# Reading a nanobody interface on Listeria acylphosphatase

The target is acylphosphatase from Listeria monocytogenes serotype 4b: MARDTAILRVTGFVQGVGFRYTTKHVAYKYDISGTVKNLDDGSVEIHAIAEEENLNKFIDAIKKGPSPGCRIEHVYIYKGAPVEERKTFDIVY

The starting binder is a nanobody (VHH): QLQLVESGGGLVQAGGSLRLSCTASGRADSMGWFRQGPGKEREFVALIFVSDGSAYYADSVKGRFTISRDNAKNTLYLQMNSLKSEDTAVYYCAADNRDSGFSYGFSYWGKGTRVTVSS

Computed backbone of the complex, before any changes:
Amino acid sequence: MARDTAILRVTGFVQGVGFRYTTKHVAYKYDISGTVKNLDDGSVEIHAIAEEENLNKFIDAIKKGPSPGCRIEHVYIYKGAPVEERKTFDIVY
Amino acid sequence: QLQLVESGGGLVQAGGSLRLSCTASGRADSMGWFRQGPGKEREFVALIFVSDGSAYYADSVKGRFTISRDNAKNTLYLQMNSLKSEDTAVYYCAADNRDSGFSYGFSYWGKGTRVTVSS
Repeated sequence: MARDTAILRVTGFVQGVGFRYTTKHVAYKYDISGTVKNLDDGSVEIHAIAEEENLNKFIDAIKKGPSPGCRIEHVYIYKGAPVEERKTFDIVY
Repeated sequence: QLQLVESGGGLVQAGGSLRLSCTASGRADSMGWFRQGPGKEREFVALIFVSDGSAYYADSVKGRFTISRDNAKNTLYLQMNSLKSEDTAVYYCAADNRDSGFSYGFSYWGKGTRVTVSS
């Protein structure tokens, strides 16, 4: 019932390697709502809303690198951070 | 290793303003404010990313509170305007950097500064 939120910021070699599209696929798998966006500094920012168990599974999948071409340096994870409510998971610009 | 020291808390009348400060002893990649009111769980207030200055706010404080940072002084601020009795809480500074492990929430926390809003 209760839905948790998180903002993740992912650094490394994570743009131009299918990371956003793979993230959307993983989000669908775990019933995650939110967004994924490439940032000008080369990082990727993810906003996620889900039931706690699914949110944790999603975060774990991101930490492992959902795209075979990506190389994650670090994942900053901020559970409880405010996320605009959405019904879908979208790539945004 | 990263130490955070808050200041600026106090007693203020409803409708008033306060500015909280938090000085970090080293590099932070993100910083934020949380608060814990009497008998309540600690709740998110605001987050700022150091690299691009992006800021995010809890709905309860949007439009009234502003998070900001002086990069030269390694100091985080929370400008709190239009204060309400519901804003009474201990306010905690929090920070993260790439030297921290993967954990939910911030890895480093200050000891807090008390804000009391009287009606």

The site lies mostly on the target's beta strands. One stretch runs from His74 to Lys79 and includes Tyr76, Ile77 and Tyr78, while Ile7, Arg9 and Glu45 lie nearby. Residues are numbered sequentially along each chain, not by an antibody scheme.

All structures and binding effects here are computed, not measured. Each variant is made from the best design so far, the working design, and compared with it.

## The rim and the framework face

What happens on changing binder serine 54 to arginine? Computed binding goes up. Serine only grazes target Arg9, whereas arginine reaches target Leu39. That contact may outweigh the nearby positive charges of target Arg9 and Lys37. This becomes the working design.

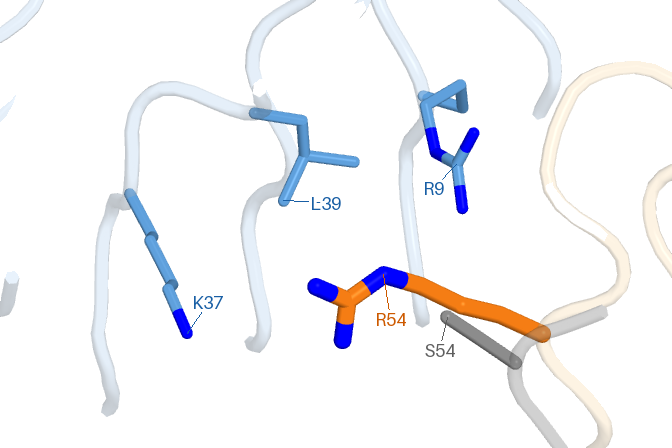
Serine 54 (old, gray) to arginine (new, orange), with target Arg9, Lys37 and Leu39 in blue. The close-ups each come from a single predicted structure, whose polar contacts are dashed; some don't hold up in repeat predictions, and the text doesn't count them.

What about leucine 47 to tryptophan, serine 100 to glutamine and phenylalanine 102 to arginine? Computed binding drops sharply, and no reliable docking emerges. Previously, binder Leu47 met target Tyr78, Ser100 brushed target His74, and Phe102 lay against target Lys63 and Val75. Arginine beside that lysine could be unfavorable, but the effects are entangled.

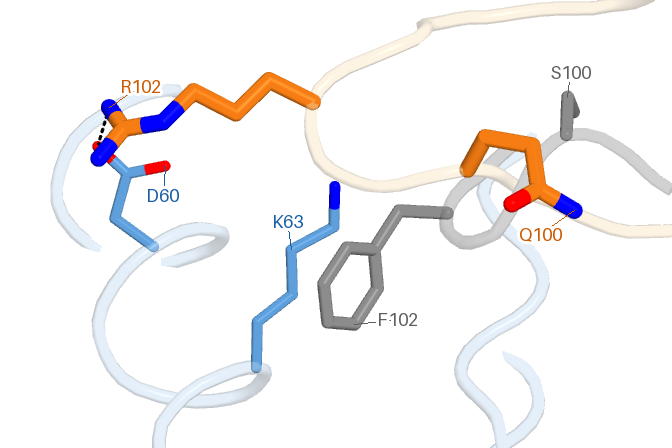
Phenylalanine 102 to arginine and serine 100 to glutamine, old binder overlaid on the new pose, with target Asp60 and Lys63.

How does leucine 47 to tryptophan fare alone? It is predicted to diminish binding. Tryptophan keeps target Tyr78 and adds Ile7 and Ala81, but binder Phe44 loses that alanine and binder Phe49 loses that tyrosine. The larger ring seems to displace its neighbors.

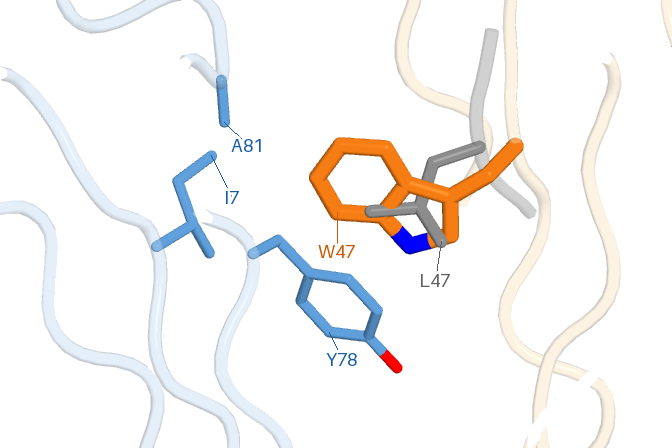
Leucine 47 to tryptophan, with target Ile7, Tyr78 and Ala81.

## The long CDR3 loop

What comes of arginine 54 to serine, aspartate 96 to lysine and phenylalanine 102 to serine? Computed binding goes up greatly. Binder Lys96, at the base of the third binding loop (CDR3), rests against target Tyr76 and Tyr78, which aspartate hardly reached. Both new serines make only faint contact, giving up their predecessors' packing. All three edits enter the working design.

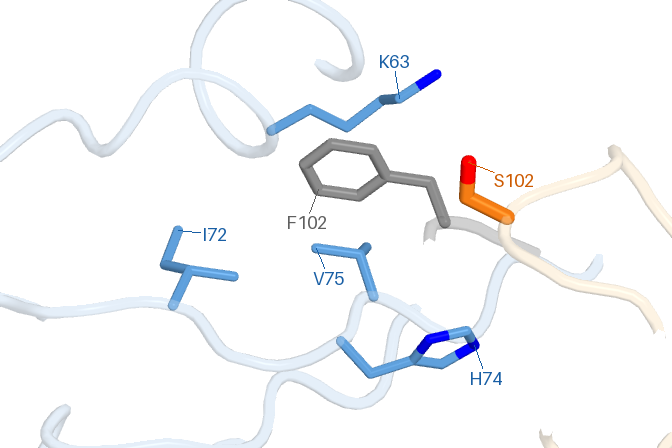
Phenylalanine 102 to serine, with target Lys63, Ile72, His74 and Val75.

And changing only lysine 96 back to aspartate? Computed binding goes down steeply, so this position matters in its own right. Aspartate touches and hydrogen-bonds to target Tyr78 but loses Tyr76. Lysine's longer, positively charged side chain probably suits these aromatic rings better than a short acid does.

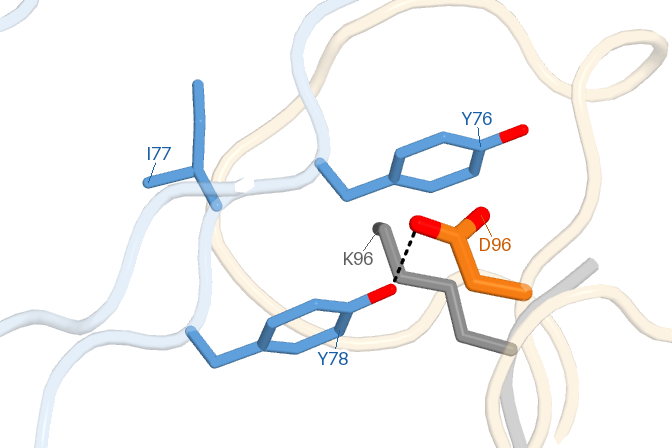
Lysine 96 to aspartate, with target Tyr76, Ile77 and Tyr78.

How about serine 54 to arginine, serine 102 to phenylalanine and tyrosine 104 to glutamate? Together they are predicted to diminish binding. Arginine regains target Leu39, and phenylalanine covers target Lys63 and Ile72 through Val75. Glutamate forms salt bridges with target Lys63 and Lys79 but lacks tyrosine's contact with target Ile59. The charge pairs may not repay the lost ring.

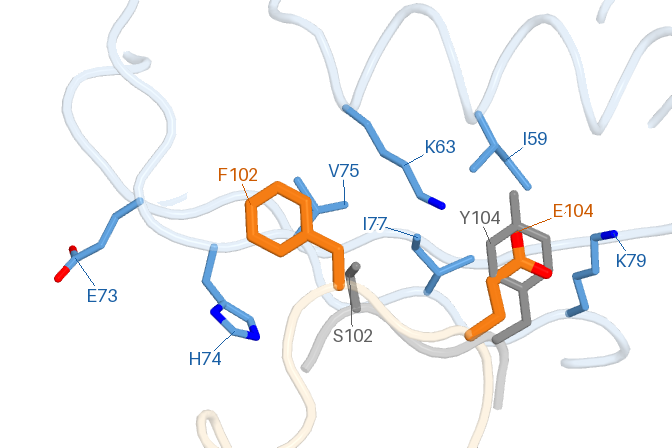
Tyrosine 104 to glutamate and serine 102 to phenylalanine, with target Ile59, Lys63, Glu73, His74, Val75, Ile77 and Lys79.

What follows from lysine 96 to histidine, glycine 101 to alanine and serine 103 to proline? The trio is predicted to boost binding and is carried forward. Histidine keeps target Tyr76 but not Tyr78, and alanine loses glycine's backbone hydrogen bond to target His74. Proline settles against target Ile77, which serine only skimmed, and their backbones share a hydrogen bond. It may steady the loop, though its contribution is not isolated.

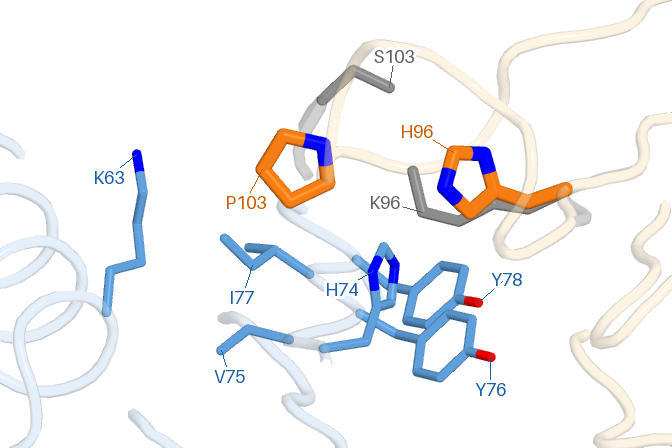
Lysine 96 to histidine and serine 103 to proline, with target Lys63 and His74 through Tyr78.

## Along the target's strands

What if the edits are leucine 47 to phenylalanine, tyrosine 56 to alanine and tyrosine 104 to methionine? Computed binding falls a long way, and the binder's placement becomes uncertain. Binder Tyr56 had touched target Ile7 and His47 and hydrogen-bonded to target Glu45, a role alanine is unlikely to fill. The other edits alter the partners of target Ile77, Tyr78 and Lys79.

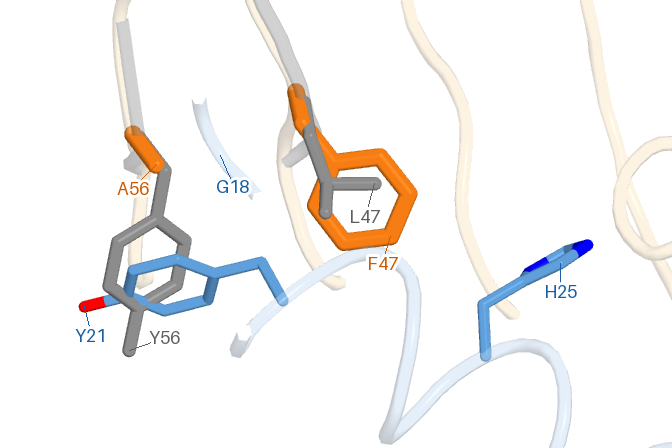
Tyrosine 56 to alanine and leucine 47 to phenylalanine, old binder overlaid on the new pose, with target Gly18, Tyr21 and His25.

What does glycine 105 to phenylalanine do? It is predicted to diminish binding severely, leaving no dependable complex. The glycine's backbone had hydrogen-bonded to that of target Ile77. Such a close approach probably leaves no room for a bulky side chain.

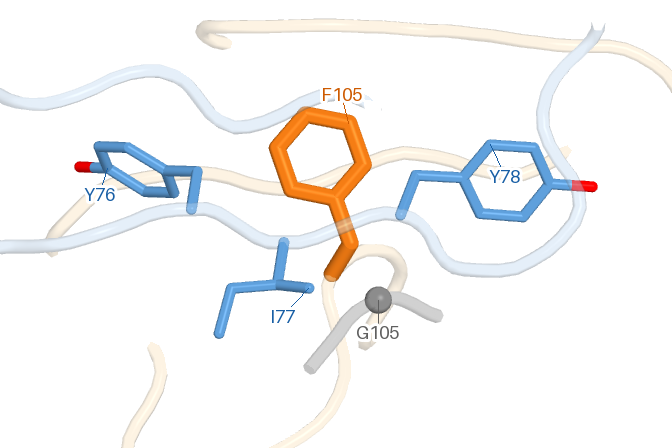
Glycine 105 to phenylalanine, with target Tyr76, Ile77 and Tyr78.

How do histidine 96 to tyrosine, proline 103 to serine and tyrosine 104 to glutamate combine? Computed binding goes down heavily. Binder Tyr96 adds a hydrogen bond to target His74, while Ser103 trades target Ile77 for a hydrogen bond to target Lys63. Glutamate pairs with target Lys63 and Lys79 but also approaches the negative target Asp60. Repulsion and a looser hold on the strand may both contribute.

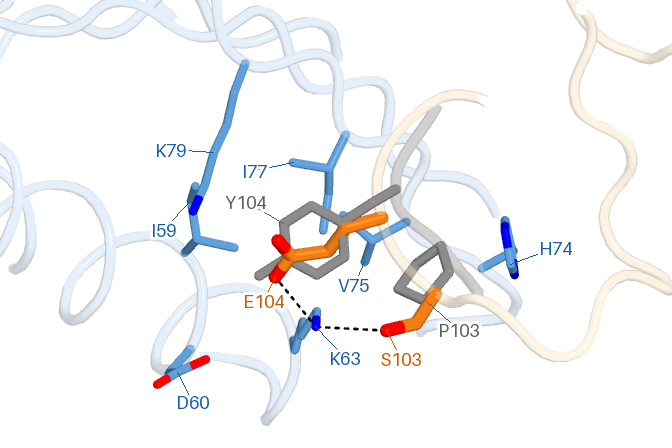
Tyrosine 104 to glutamate and proline 103 to serine, with target Ile59, Asp60, Lys63, His74, Val75, Ile77 and Lys79.

## Around target Arg9 and Tyr78

What about phenylalanine 49 to tyrosine, serine 51 to glutamate and aspartate 52 to glutamate? Computed binding plunges, with no trustworthy arrangement of the pair. All three original residues met target Arg9, through packing, a hydrogen bond and a salt bridge respectively. Fit may matter more here than extra negative charge.

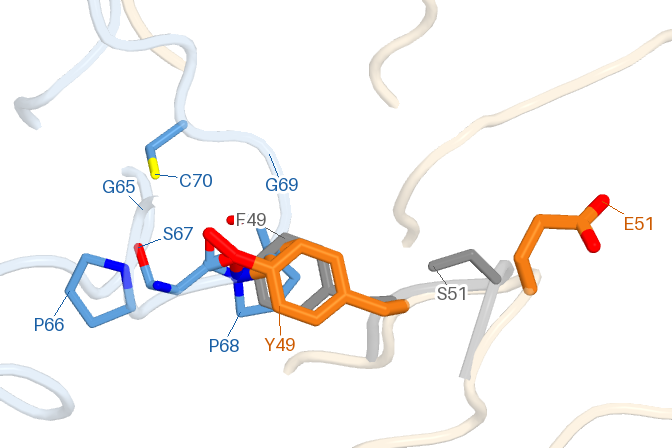
Phenylalanine 49 to tyrosine and serine 51 to glutamate, old binder overlaid on the new pose, with target Gly65 through Cys70.

And phenylalanine 49 to aspartate, tyrosine 104 to valine and phenylalanine 106 to arginine? These are predicted to diminish binding greatly, and the docking is unresolved. The three rings had covered target Ile7, Arg9 and Ile77 through Lys79. Smaller or charged replacements probably match that surface poorly.

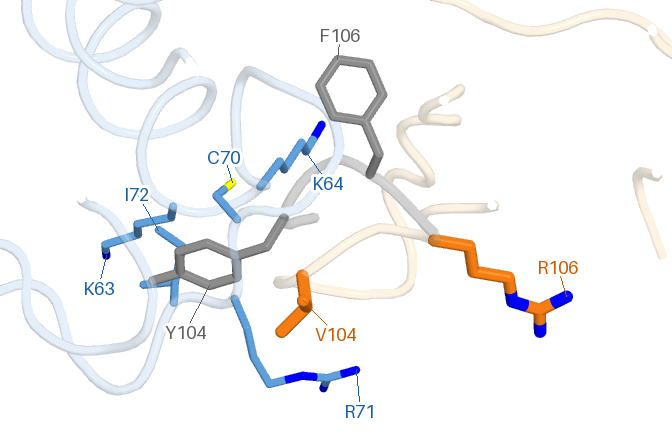
Tyrosine 104 to valine and phenylalanine 106 to arginine, old binder overlaid on the new pose, with target Lys63, Lys64 and Cys70 through Ile72.

## Facing target Tyr76 and Ile77

What is the effect of histidine 96 to tryptophan? Computed binding goes down sharply, and the binder finds no convincing position. Histidine had fitted against target Tyr76, where the larger double ring may be too crowded.

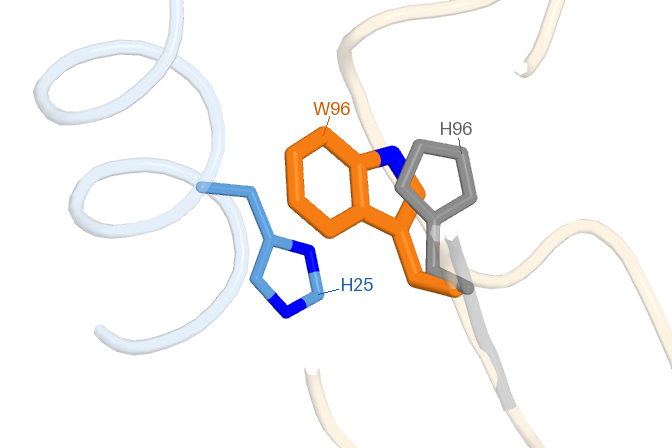
Histidine 96 to tryptophan, old binder overlaid on the new pose, with target His25.

Where do serine 30 to isoleucine, arginine 98 to serine and proline 103 to serine lead? Computed binding is far lower, without a reliable structure to explain it. Isoleucine cannot make serine's side-chain hydrogen bond, which may matter at target Tyr78, and the other edits remove side chains that leaned on target Tyr76 and Ile77.

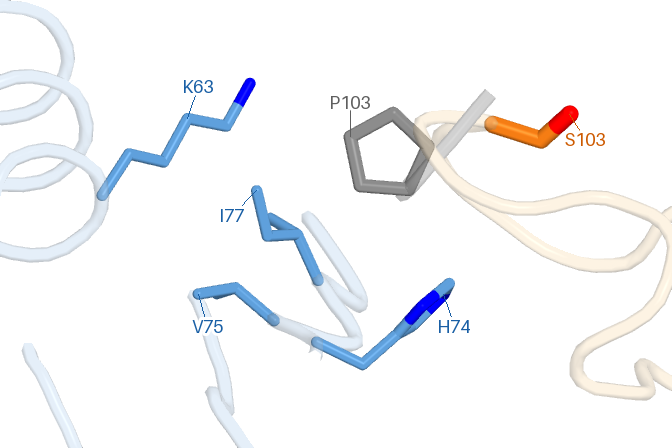
Proline 103 to serine, with target Lys63, His74, Val75 and Ile77.

What of aspartate 99 to glutamate, proline 103 to serine and tyrosine 104 to glutamate? This variant is predicted to diminish binding strongly. Neither acid at binder position 99 holds a lasting target contact. Serine again exchanges target Ile77 for Lys63, while binder Glu104 keeps target Ile77 and forms a salt bridge with target Lys79. These polar contacts apparently cannot replace the proline and tyrosine packing.

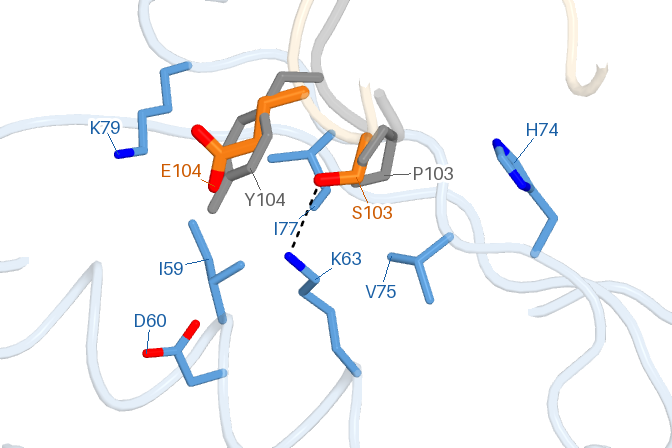
Tyrosine 104 to glutamate and proline 103 to serine, with target Ile59, Asp60, Lys63, His74, Val75, Ile77 and Lys79.

## The residues surrounding target Tyr78

What happens with phenylalanine 49 to leucine, serine 54 to threonine and proline 103 to aspartate? Computed binding drops steeply, and the geometry is uncertain. Binder Ser54 had little contact to lose. Likelier causes are removing the ring from target Ile7, Arg9 and Tyr78, or placing an acid beside target Ile77.

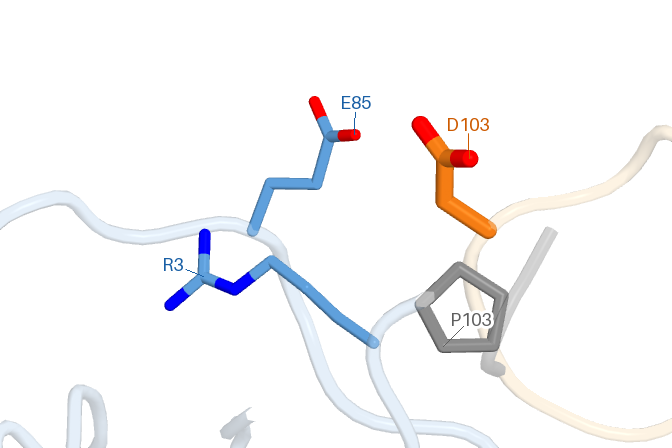
Proline 103 to aspartate, old binder overlaid on the new pose, with target Arg3 and Glu85.

How about serine 30 to tyrosine, phenylalanine 49 to leucine and serine 54 to tryptophan? Computed binding again goes far down, with no settled docking. Two partners of target Tyr78 change at once, and large rings replace two small serines. Crowding is plausible, but no single edit can be blamed.

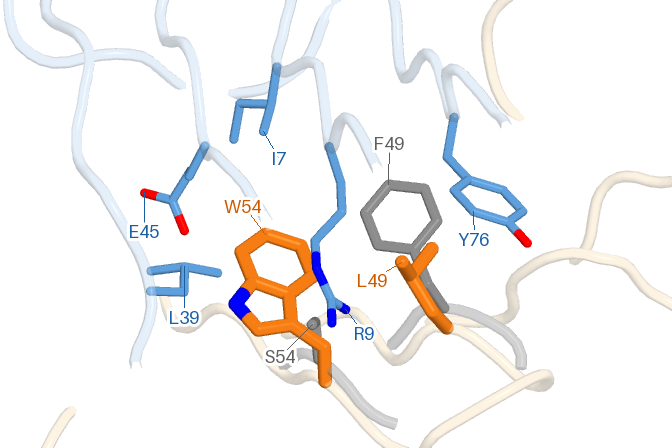
Phenylalanine 49 to leucine and serine 54 to tryptophan, old binder overlaid on the new pose, with target Ile7, Arg9, Leu39, Glu45 and Tyr76.

What does phenylalanine 106 to methionine do? Computed binding stays about level. Methionine takes over the contact with target Tyr78, which binder His96 now touches too, so a flexible hydrophobic side chain seems sufficient. The working design keeps phenylalanine.

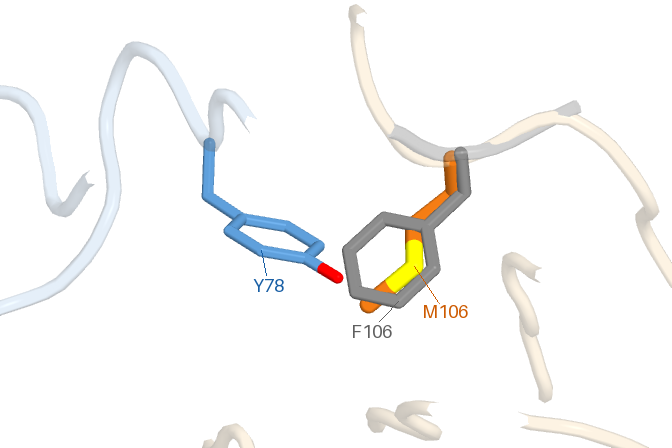
Phenylalanine 106 to methionine, with target Tyr78.

And leucine 47 to histidine, asparagine 97 to tyrosine and arginine 98 to serine? They are predicted to diminish binding greatly, leaving the placement in doubt. Leucine had rested on target Tyr78 and arginine on target Tyr76, which asparagine only brushed. Weaker packing against both tyrosines may be responsible.

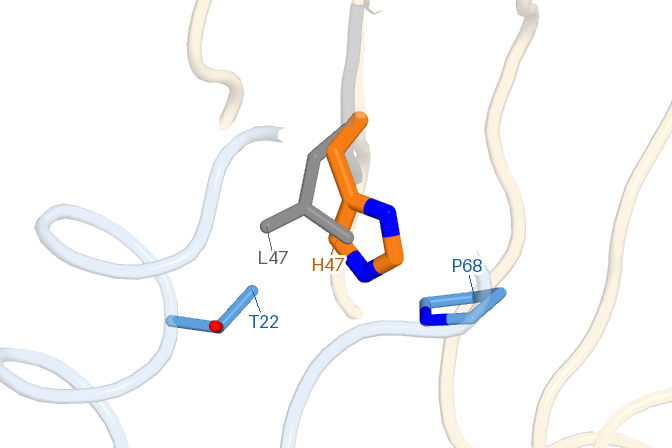
Leucine 47 to histidine, old binder overlaid on the new pose, with target Thr22 and Pro68.

## What this target wants from a binder

The best design overall is the working design that carries His96, Ala101, Ser102 and Pro103: QLQLVESGGGLVQAGGSLRLSCTASGRADSMGWFRQGPGKEREFVALIFVSDGSAYYADSVKGRFTISRDNAKNTLYLQMNSLKSEDTAVYYCAAHNRDSASPYGFSYWGKGTRVTVSS

It differs from the start at just those positions, and its computed binding is far higher.

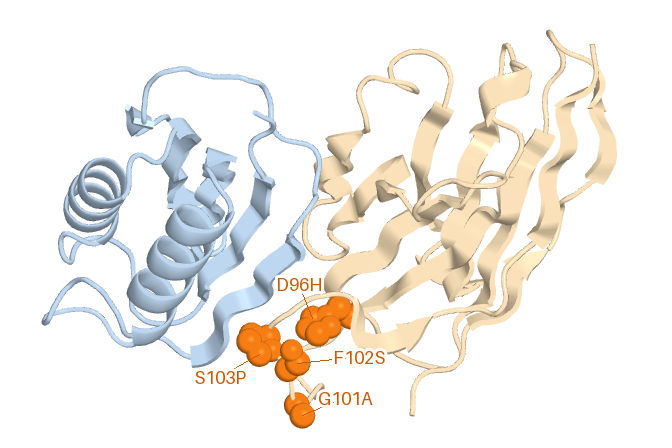
The whole final complex, with the target pale blue, the binder pale orange and side chains that differ from the start as orange spheres.

The predictions favor a binder that pairs its backbone with target Ile77 and covers target Tyr76 and Tyr78 on either side. Binder Pro103 and Gly105 make the backbone bonds, with aromatic Tyr104 between them. Binder Asp29, His96 and Arg98 meet target Tyr76, and position 96 does well with histidine or lysine. Target Tyr78 takes a hydrogen bond from the binder's small Ser30 and hydrophobic packing from its Leu47, Phe49 and either phenylalanine or methionine at 106.

Farther out, the favored design keeps binder Ser51 and Asp52 as short polar partners for target Arg9, Tyr56 bonded to target Glu45, and Phe44 against the target's loop from Gly80 to Pro82.

Single edits argue against aspartate or tryptophan at binder position 96, tryptophan at 47 and phenylalanine at 105. Glutamate at 104 and replacements for Phe49 also accompany lower computed binding, though they appear only alongside other edits. Overall, the predictions favor a close fit along the strand over added bulk or extra salt bridges.